The target was the small subunit of 3-isopropylmalate dehydratase from Hyphomicrobiales: MRKIDRLVSPAACLMADNISTDIISPSYLYLRPRSAYATGLFSPWRYNEDGSPNADFPLNQPGMGEAKILVTGPNFGCGSSREIAVWCLQDYGIDCVIGTSFGDIFFENALKSGLVAIKLAEADVERLVSVLQVSDQPVLVVDLTSQTIGMPDATAMPFAMDEFRRTAHIDGLDEIDIILRCLPDIESFQHRAHTETPWLLESTRPAIQS
The starting antibody, given as the variable domains of its heavy chain (HC) and light chain (LC): VH: EVQLVESGGGLIQPGGSLRLSCAASGLILEDYVMSWVRQAPGKGLEWVSVIVDDSNIRYADSVKGRFTISRDNSKNTLYLQMNSLRAEDTAVYYCARLEWNKASWGQGTLVTVSS VL: DIQMTQSPSSLSASVGDRVTITCQASQDILILLNWYQQKPGKAPKLLIYDADELQTGVPSRFSGSGSGTDFTFTISSLQPEDIATYYCQQDYKLELTFGQGTRLEIK

Modelled complex:
Amino acid sequence: MRKIDRLVSPAACLMADNISTDIISPSYLYLRPRSAYATGLFSPWRYNEDGSPNADFPLNQPGMGEAKILVTGPNFGCGSSREIAVWCLQDYGIDCVIGTSFGDIFFENALKSGLVAIKLAEADVERLVSVLQVSDQPVLVVDLTSQTIGMPDATAMPFAMDEFRRTAHIDGLDEIDIILRCLPDIESFQHRAHTETPWLLESTRPAIQS
Amino acid sequence: EVQLVESGGGLIQPGGSLRLSCAASGLILEDYVMSWVRQAPGKGLEWVSVIVDDSNIRYADSVKGRFTISRDNSKNTLYLQMNSLRAEDTAVYYCARLEWNKASWGQGTLVTVSS
Amino acid sequence: DIQMTQSPSSLSASVGDRVTITCQASQDILILLNWYQQKPGKAPKLLIYDADELQTGVPSRFSGSGSGTDFTFTISSLQPEDIATYYCQQDYKLELTFGQGTRLEIK
């Protein structure tokens, strides 16, 4: 996954509850090549019926064309789980989503693909949105090392993040790295690996040479 | 060249079960969204089921709970398990890839449900 | 499921006539509408995708238009080989529903 330690970007507010994967990544995208994912992101809401941009959609507003941060309502990414929802966000250019909660499988898929997903208390999201809405420059500084969100009013908001998830983003861990950190005891693994998974024995561990 | 060849059709009594197969060549089924579409004699096309992957399967309301779409990637074969068959299930059943600008159809297999 | 309604259900026309078939979706499907031709005893053949894009190898007398809920399929100059049943089909949702079909005959 891509390394993200510190992110400085305009933040768009898409404040709706229960934004499902049917909105984020409409199912027709399963029938399309990945080159369609950025265009397909939020297509039920992002476009008018005639295909023109919906000027009221937050990402289409002035100054939001380069936004990498999205602030959302609760339960973002609910519905049927899809990796393509995360890929659509990333292919469009979104690196971070901030809300009170996420669909469980969406939240795990975000980690796998390197999309930063931050959970905040409801009051903190409300404060974040209110500061962004009145700012001439609605830019956030998301810092995973300090676990803070720098806001346009020159204040900072702390956020909690699981240490494993935070480290995975900062170090840019891939899916194999994540799996290896969750493996059972090395001795139990070595007992089975002789016949079943020789590719794990070919890792950079000097005590296990083929 | 893509070829889709359906088999397993035939005559069955109401309440019976039948499994249709679709053998593919020229494409790897695992990589594509696959569908079953049926056509009753003298009638129009009716979409029946689609499989994207094991977690993304859809069924027409008329067959939900009775039909199961699946595939065996080692045999490059798509299946339709049809249970609790009814007279209105009588149709030619097509195996198809229906991806926006790419469509591939088999020639169909006839299923007749009659006592 | 998205209901697709075609009109007319059948029509007769002479060689050289302009033929128009309409399709209405029960909800907004953007431009995600395909047109198929089916000749007797044959599998369907894709003619038009994304409402107005002509499939490779399809004669230019075939065209499509529309967006949202209302779509139109046109044969600019009917040919004898165009005798078939024509179907619209949406691929906005994975429930890939078809219109009921339009049977086209030559007078």
């Amino acid at each position: 996954m891509r390394k993200i330690d510190r992110l400085v970007s305009p933040a768009a507010c898409l404040m709706a509850d229960n934004i499902s994967t049917d909105i984020i990544s409409p199912s027709y995208l399963y029938l399309r090549p990945r080159s369609a994912y950025a265009t397909g992101l939020f297509s039920p809401w992002r476009y008018n019926e005639d295909g023109s941009p919906n000027a009221d959609f937050p990402l289409n507003q002035p100054g939001m064309g380069e936004a990498k941060i999205l602030v959302t309502g609760p339960n973002f990414g609910c519905g049927s789980s899809r990796e393509i929802a995360v890929w659509c966000l990333q292919d469009y250019g979104i690196d971070c989503v901030i809300g009170t909660s996420f669909g469980d499988i969406f939240f795990e898929n975000a980690l796998k693909s390197g999309l930063v997903a931050i959970k905040l208390a409801e009051a903190d999201v409300e404060r974040l949105v209110s500061v962004l809405q009145v700012s001439d420059q609605p830019v956030l500084v998301v810092d995973l090392t300090s676990q803070t969100i720098g806001m346009p009013d020159a204040t900072a908001m702390p956020f909690a993040m699981d240490e494993f998830r935070r480290t995975a983003h900062i170090d840019g861990l891939d899916e194999i790295d994540i799996i290896l950190r969750c493996l059972p005891d090395i001795e139990s693994f070595q007992h089975r690996a002789h016949t079943e998974t020789p590719w794990l024995l070919e890792s950079t561990r000097p005590a296990i040479q083929s | 060249e893509v070829q889709l060849v359906e088999s397993g059709g035939g005559l069955i009594q109401p309440g019976g079960s039948l499994r249709l197969s679709c053998a593919a060549s020229g494409l790897i089924l695992e990589d594509y969204v696959m569908s079953w579409v049926r056509q009753a004699p003298g009638k129009g096309l009716e979409w029946v089921s689609v499989i994207v992957d094991d977690s993304n399967i859809r069924y027409a309301d008329s067959v939900k709970g009775r039909f199961t779409i699946s595939r065996d990637n080692s045999k490059n074969t798509l299946y339709l398990q049809m249970n609790s068959l009814r007279a209105e299930d009588t149709a030619v059943y097509y195996c198809a890839r229906l991806e926006w600008n790419k469509a591939s159809w088999g020639q169909g297999t006839l299923v007749t449900v009659s006592s | 499921d998205i209901q697709m309604t075609q009109s007319p259900s059948s029509l007769s026309a002479s060689v050289g006539d302009r033929v128009t078939i309409t399709c209405q979706a029960s909800q907004d499907i953007l431009i995600l509408l395909n047109w198929y031709q089916q000749k007797p005893g044959k599998a369907p053949k894709l003619l038009i995708y994304d409402a107005d894009e002509l499939q490779t190898g399809v004669p230019s007398r075939f065209s499509g238009s529309g967006s949202g809920t209302d779509f139109t399929f046109t044969i600019s100059s009917l040919q004898p080989e165009d005798i078939a049943t024509y179907y619209c089909q949406q691929d906005y949702k994975l429930e890939l529903t078809f219109g009921q079909g339009t049977r086209l005959e030559i007078k």
Every structure and every binding outcome described here was computed, not measured in a laboratory.

The first variant carried glycine in place of HC Trp100, with residues counted sequentially along each chain. Trp100 sat in CDR-H3, where its broad aromatic side chain lay against Arg32 and Pro33 of the target. With this substitution the modelled interaction got weaker. Gly100 only grazed target residues Leu31 and Arg32, and although LC Asp91 picked up a salt bridge with target Arg32, that did not make up the difference. The likely reason is lost contact area, since glycine has no side chain with which to cover the target. The parent sequence kept Trp100.

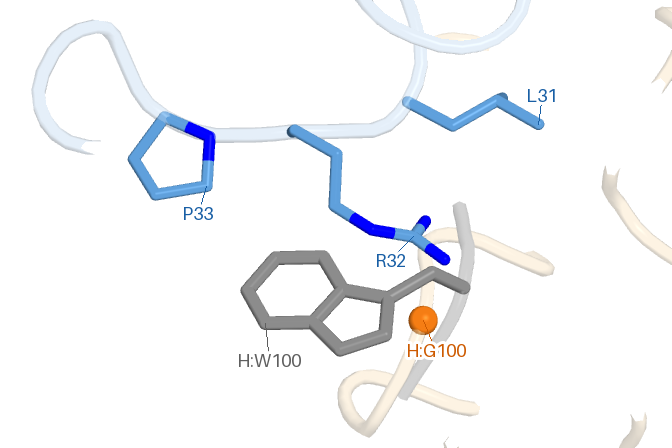
Close-up of glycine in place of HC Trp100, with the old side chain in gray, the new residue in orange and target residues Leu31, Arg32 and Pro33 in blue. Throughout, dashed lines are the polar contacts of just the one model drawn; some don't hold up in repeat predictions, and the text doesn't count them.

The next variant combined two HC substitutions: glutamine in place of Val33 in CDR-H1, and glycine in place of Asn56 in CDR-H2. Val33 rested on target residues Tyr30 and Leu31, while Asn56 made only slight contact with Tyr30. The modelled interaction got much weaker, to the point that the variant could not be placed reliably on the target. Its new contacts therefore cannot be read. One plausible cause is the polar glutamine, which replaced a hydrophobic side chain facing hydrophobic neighbors, but the two changes were never separated. Both were dropped.

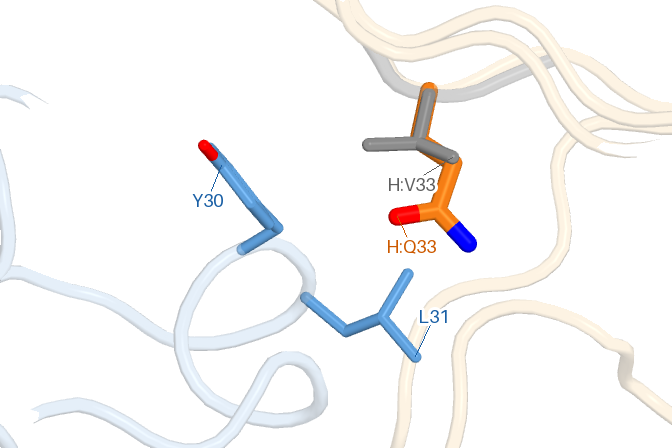
Close-up of glutamine in place of HC Val33, with the variant laid onto the earlier design's pose and target residues Tyr30 and Leu31 shown.

Attention then moved to CDR-L3, with valine in place of LC Tyr92. In the parent sequence, Tyr92 lay against Tyr28 of the target, one aromatic side chain beside another. Changed on its own, this position gave a clear reading: the modelled interaction got weaker. Val92 kept no more than light contact with target residues Ser27 and Tyr28. Valine is smaller and not aromatic, so it probably covered Tyr28 less well. Tyr92 stayed.

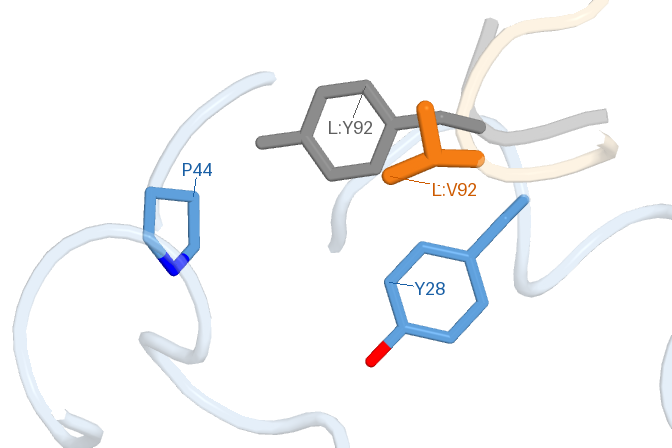
Close-up of valine in place of LC Tyr92, with target residues Tyr28 and Pro44 shown.

Two LC substitutions followed together: serine in place of Leu32 in CDR-L1, and alanine in place of Leu96 in CDR-L3. Leu32 pressed on target Tyr28, and Leu96 brushed target Leu31. The modelled interaction got much weaker, and again no dependable placement on the target emerged. Both substitutions cut back hydrophobic side chains, and serine added polarity as well, which probably suited this greasy part of the surface poorly. Which of the two did more harm is unknown. The parent sequence was unchanged.

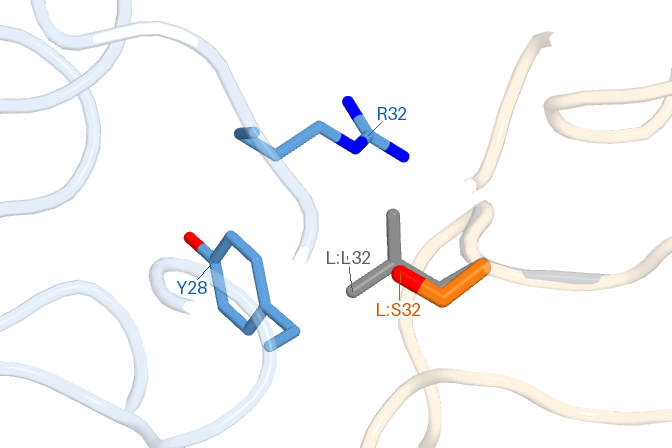
Close-up of serine in place of LC Leu32, with the variant laid onto the earlier design's pose and target residues Tyr28 and Arg32 shown.

The following variant returned to two LC positions already tried, now with isoleucine in place of Leu32 and tryptophan in place of Tyr92. Both original residues contacted Tyr28 of the target. This time the modelled interaction got stronger. Ile32 still rested on Tyr28, while Trp92 reached across target residues Pro26, Tyr28 and Pro44, and its backbone formed hydrogen bonds with Ser27 and with the backbone of Tyr28. LC Leu30 also came to lie against Ser43 and Glu49. The larger aromatic surface of tryptophan is the likelier source of the gain, though the pair was tested only together. Both substitutions entered the parent sequence.

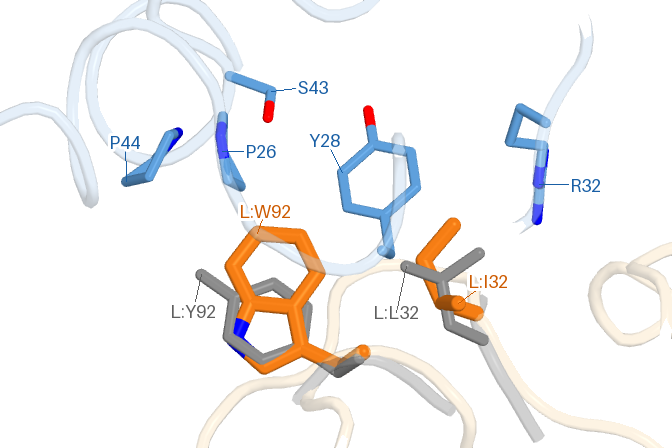
Close-up of tryptophan in place of LC Tyr92 and isoleucine in place of LC Leu32, with target residues Pro26, Tyr28, Arg32, Ser43 and Pro44 shown.

Next came a single substitution in CDR-L1, asparagine in place of LC Asp28. Asp28 sat against Glu49 of the target, so two negative charges stood close together. With asparagine there, the modelled interaction got stronger. Asn28 kept the contact with Glu49 but carried no charge, and relief of the repulsion between like charges is the natural inference. Because nothing else changed, the gain belonged to this substitution alone, and Asn28 joined the parent sequence.

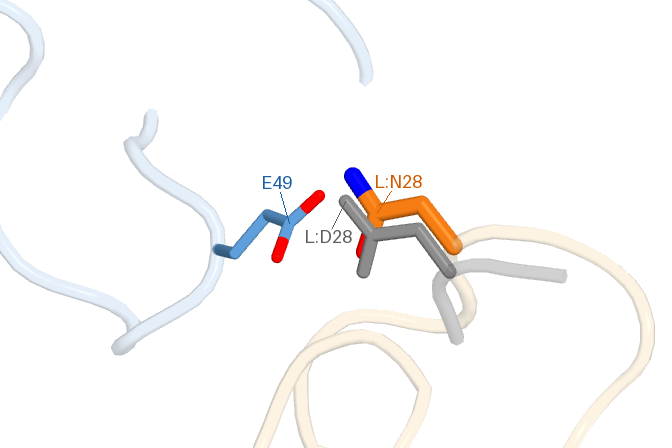
Close-up of asparagine in place of LC Asp28, with target residue Glu49 shown.

The next variant altered both chains: tyrosine in place of HC Glu99 in CDR-H3, and leucine in place of LC Asp50 in CDR-L2. Glu99 had only grazed target Leu31, whereas Asp50 held a salt bridge with target Arg32. The modelled interaction got much weaker, despite some attractive new contacts. Tyr99 lay against Leu31, Arg32 and Pro33, and HC Asp53 formed a salt bridge with target Arg82. Leu50, however, barely met Arg32, and a hydrogen bond from LC Ser67 to the backbone of Glu49 disappeared. Loss of the charge pairing with Arg32 may have outweighed the gains, but this variant alone could not settle that. Neither substitution was kept.

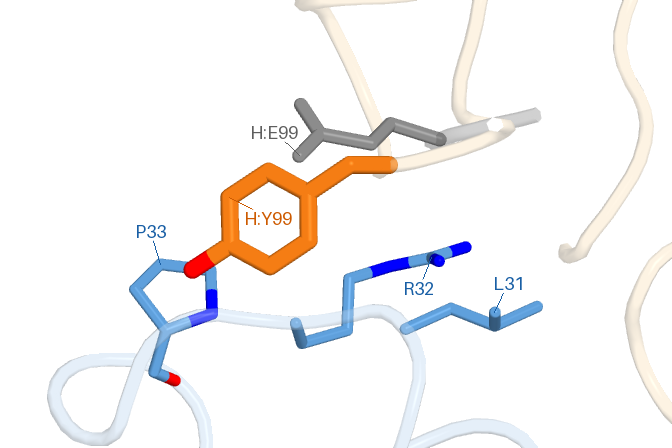
Close-up of tyrosine in place of HC Glu99, with target residues Leu31, Arg32 and Pro33 shown.

Two more LC substitutions came next: isoleucine in place of Leu30 in CDR-L1, and methionine in place of Lys93 in CDR-L3. Leu30 lay against Ser43 and Glu49 of the target, and Lys93 made slight contact with Ser27. The modelled interaction got weaker. Ile30 touched Ser43, Asn48, Glu49 and Gly51, but only lightly, and Met93 met Ser27 no more firmly than lysine had. Isoleucine is as large as leucine but branches differently, so a poorer fit at position 30 is possible; the pairing leaves this open. Leu30 and Lys93 remained.

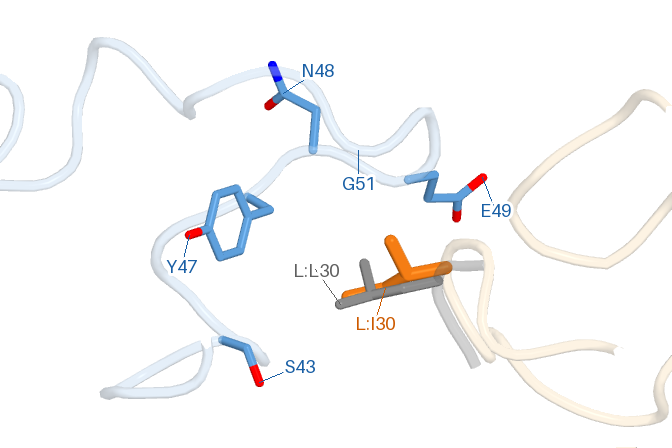
Close-up of isoleucine in place of LC Leu30, with target residues Ser43, Tyr47, Asn48, Glu49 and Gly51 shown.

Tyrosine in place of HC Glu99 was then tried again, this time beside leucine in place of HC Asn56 in CDR-H2, with LC Asp50 left intact. Asn56 had a hydrogen bond to target Tyr30, and Glu99 still only skimmed Leu31. Here the modelled interaction got stronger. Leu56 rested on Tyr30, while Tyr99 covered Leu31, Arg32 and Pro33 and its side chain formed a hydrogen bond to the backbone of Arg32. HC Asp53 and Ser55 both engaged target Arg82, the first through a salt bridge and the second through a hydrogen bond. Added hydrophobic and aromatic contact probably helped, though the two substitutions cannot be ranked. Both were carried forward.

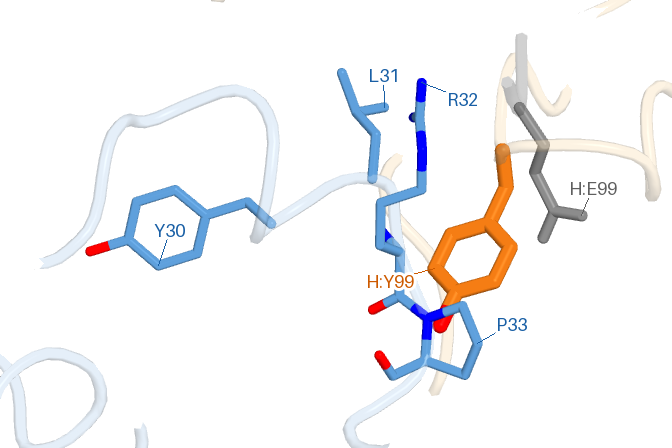
Close-up of tyrosine in place of HC Glu99, with target residues Tyr30, Leu31, Arg32 and Pro33 shown.

The next variant placed asparagine at HC position 99, replacing the newly adopted Tyr99, and isoleucine in place of LC Leu96. Tyr99 made the broad contact and hydrogen bond just described, while Leu96 only brushed target Leu31. The modelled interaction got weaker. Asn99 skimmed Tyr30 and Leu31, Ile96 held no lasting contact with the target, and HC Val33 lost its contact with Tyr30. The smaller, non-aromatic side chain at position 99 is the probable main loss, although position 96 had changed too. The parent sequence stood.

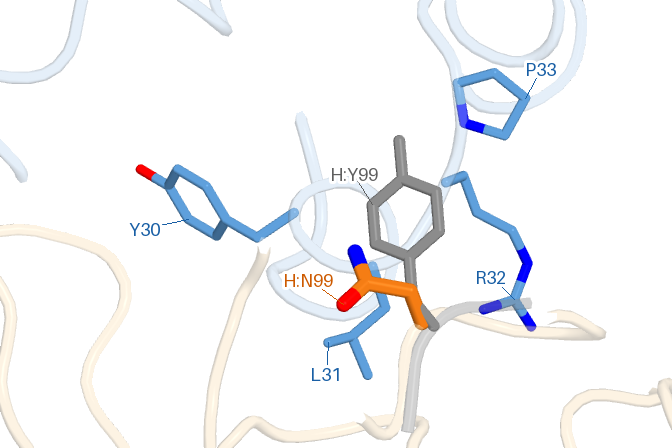
Close-up of asparagine in place of HC Tyr99, with target residues Tyr30, Leu31, Arg32 and Pro33 shown.

Then two aromatic residues were replaced at once, with glutamate in place of HC Tyr99 and tyrosine in place of LC Trp92. Both substitutions restored the starting residues. Tyr99 covered Leu31, Arg32 and Pro33 of the target, and Trp92 spanned Pro26, Tyr28 and Pro44. The modelled interaction got weaker. Glu99 only grazed Leu31, and Tyr92 kept Tyr28 but gave up both prolines and the hydrogen bond to Ser27. A new contact between LC Leu94 and target Leu31 was not enough to compensate. Less aromatic surface fits the result, with the shares of the two positions unresolved. Tyr99 and Trp92 stayed.

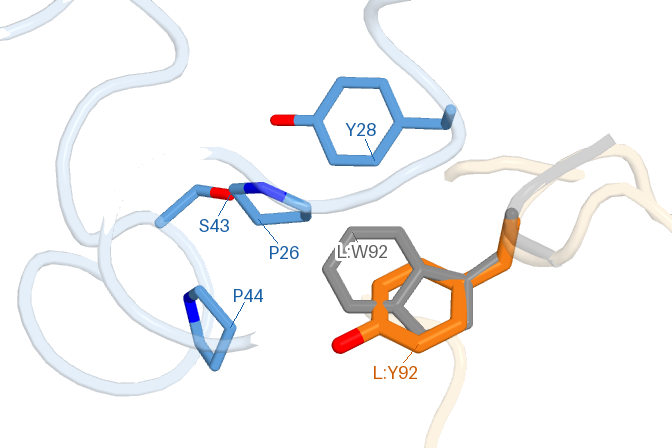
Close-up of tyrosine in place of LC Trp92, with target residues Pro26, Tyr28, Ser43 and Pro44 shown.

A subtler-looking pair followed: leucine in place of HC Val33, and isoleucine in place of LC Leu94 in CDR-L3. Val33 rested on Tyr30 and Leu31 of the target, and Leu94 on Ser27 and Tyr30. The modelled interaction got much weaker, and the antibody moved to a different place on the target. There the backbone of Leu33 formed a hydrogen bond to Glu126, and that of Ile94 one to Gln133. These contacts show where the antibody went, not why it left. All four side chains are hydrophobic, so polarity offers no explanation; tight demands on shape are only a possibility. Val33 and Leu94 were retained.

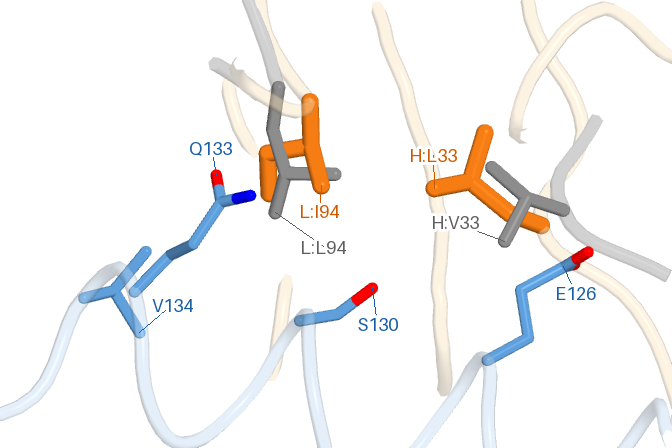
Close-up of isoleucine in place of LC Leu94 and leucine in place of HC Val33, with the old binder laid onto the new pose and target residues Glu126, Ser130, Gln133 and Val134 shown.

Glutamate in place of HC Tyr99 then appeared once more, now with tryptophan in place of LC Asp50. Tyr99 covered Leu31, Arg32 and Pro33, and Asp50 held its salt bridge with Arg32, all on the target. The modelled interaction got much weaker, with no trustworthy placement to inspect. Tryptophan is bulky and uncharged, so it could not replace the charge pairing with Arg32, which is a reasonable but unproven explanation. The parent sequence kept both residues.

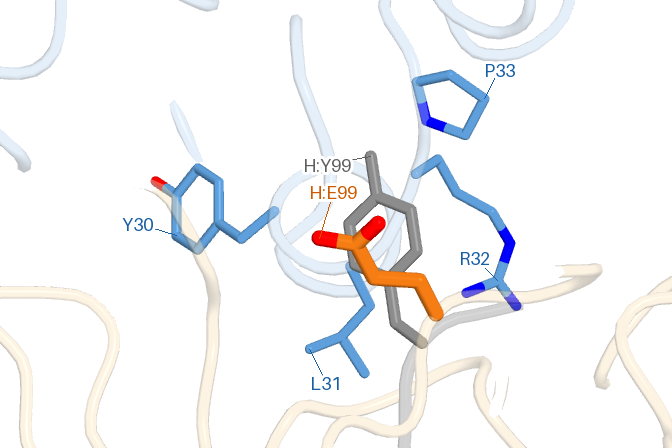
Close-up of glutamate in place of HC Tyr99, with target residues Tyr30, Leu31, Arg32 and Pro33 shown.

In CDR-H2, the next variant had threonine in place of HC Ser55 and arginine in place of HC Leu56. Ser55 formed a hydrogen bond to target Arg82, and Leu56 lay on target Tyr30. The modelled interaction got much weaker, and the antibody again shifted on the target. Neither Thr55 nor Arg56 held a stable contact, and the salt bridge between HC Asp53 and Arg82 was lost. Putting a positive charge where a hydrophobic side chain had rested is a likely problem, but threonine's part cannot be excluded. Both substitutions were rejected.

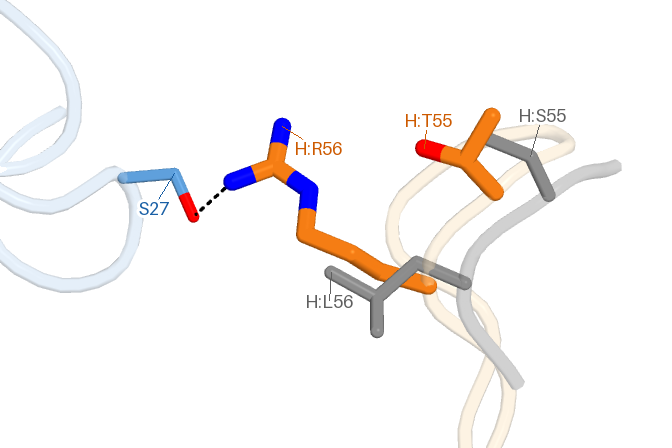
Close-up of arginine in place of HC Leu56 and threonine in place of HC Ser55, with the old binder laid onto the new pose and target residue Ser27 shown.

One further variant changed CDR-L3 twice, with glutamate in place of LC Leu94 and threonine in place of LC Leu96. Leu94 rested on Ser27 and Tyr30 of the target, and Leu96 brushed Leu31. The modelled interaction got much weaker, and the complex could not be positioned with any assurance. A negative charge replacing a hydrophobic contact at position 94 probably did harm, though threonine at 96 may have contributed. The parent sequence again remained as it was.

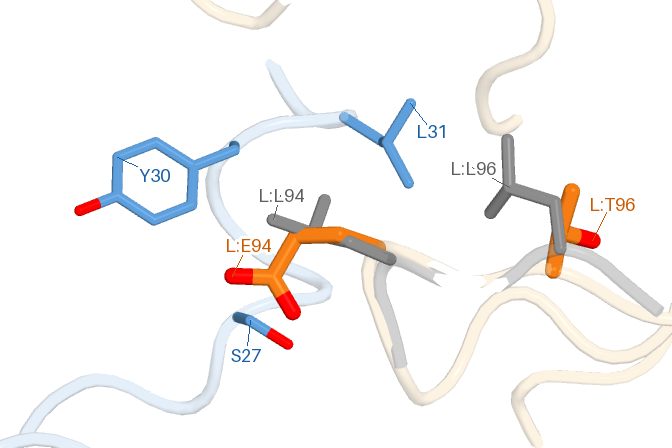
Close-up of glutamate in place of LC Leu94 and threonine in place of LC Leu96, with the variant laid onto the earlier design's pose and target residues Ser27, Tyr30 and Leu31 shown.

The best design was therefore the parent sequence formed when HC Leu56 and Tyr99 joined LC Asn28, Ile32 and Trp92. Its modelled interaction was much stronger than that of the starting antibody.

The best design, HC and LC: VH: EVQLVESGGGLIQPGGSLRLSCAASGLILEDYVMSWVRQAPGKGLEWVSVIVDDSLIRYADSVKGRFTISRDNSKNTLYLQMNSLRAEDTAVYYCARLYWNKASWGQGTLVTVSS VL: DIQMTQSPSSLSASVGDRVTITCQASQNILIILNWYQQKPGKAPKLLIYDADELQTGVPSRFSGSGSGTDFTFTISSLQPEDIATYYCQQDWKLELTFGQGTRLEIK

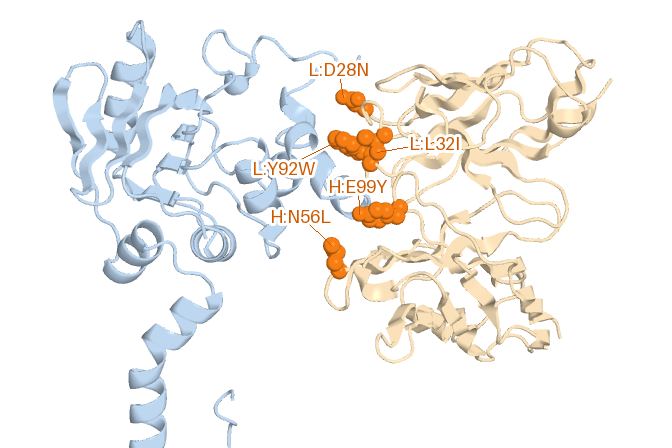
The whole final complex, with the target in pale blue, the binder in pale orange and the side chains that differ from the start as orange spheres.

Taken together, the predictions favored a binder that covered the target's stretch from Pro26 to Pro33 with hydrophobic and aromatic side chains, and placed charges only where the target offered a partner. The firmest lessons came from single substitutions. HC position 100 favored tryptophan over glycine, LC position 92 favored tyrosine over valine, and LC position 28 favored neutral asparagine over aspartate beside target Glu49.

Other lessons rested on paired changes and deserve more caution. Tryptophan at LC 92 and tyrosine at HC 99 each belonged to a stronger variant, and variants that replaced them were weaker. Tyr99 did not rescue the variant that lost LC Asp50, however, and both variants without that aspartate were much weaker, which suggests that its negative charge facing target Arg32 was worth keeping. Small or medium hydrophobic residues were favored at HC 33 (valine), HC 56 (leucine), LC 32 (isoleucine) and LC 94 (leucine), and polar or charged replacements at these positions appeared only in much weaker variants. Even a hydrophobic swap at HC 33 and LC 94 together went badly, so shape may matter there as well. HC Asp53 and Ser55 were best left free to engage target Arg82.

What the predictions advised against was trimming the aromatic residues, putting negative charge near Glu49, and placing polar or charged side chains against Tyr28, Tyr30 and Leu31.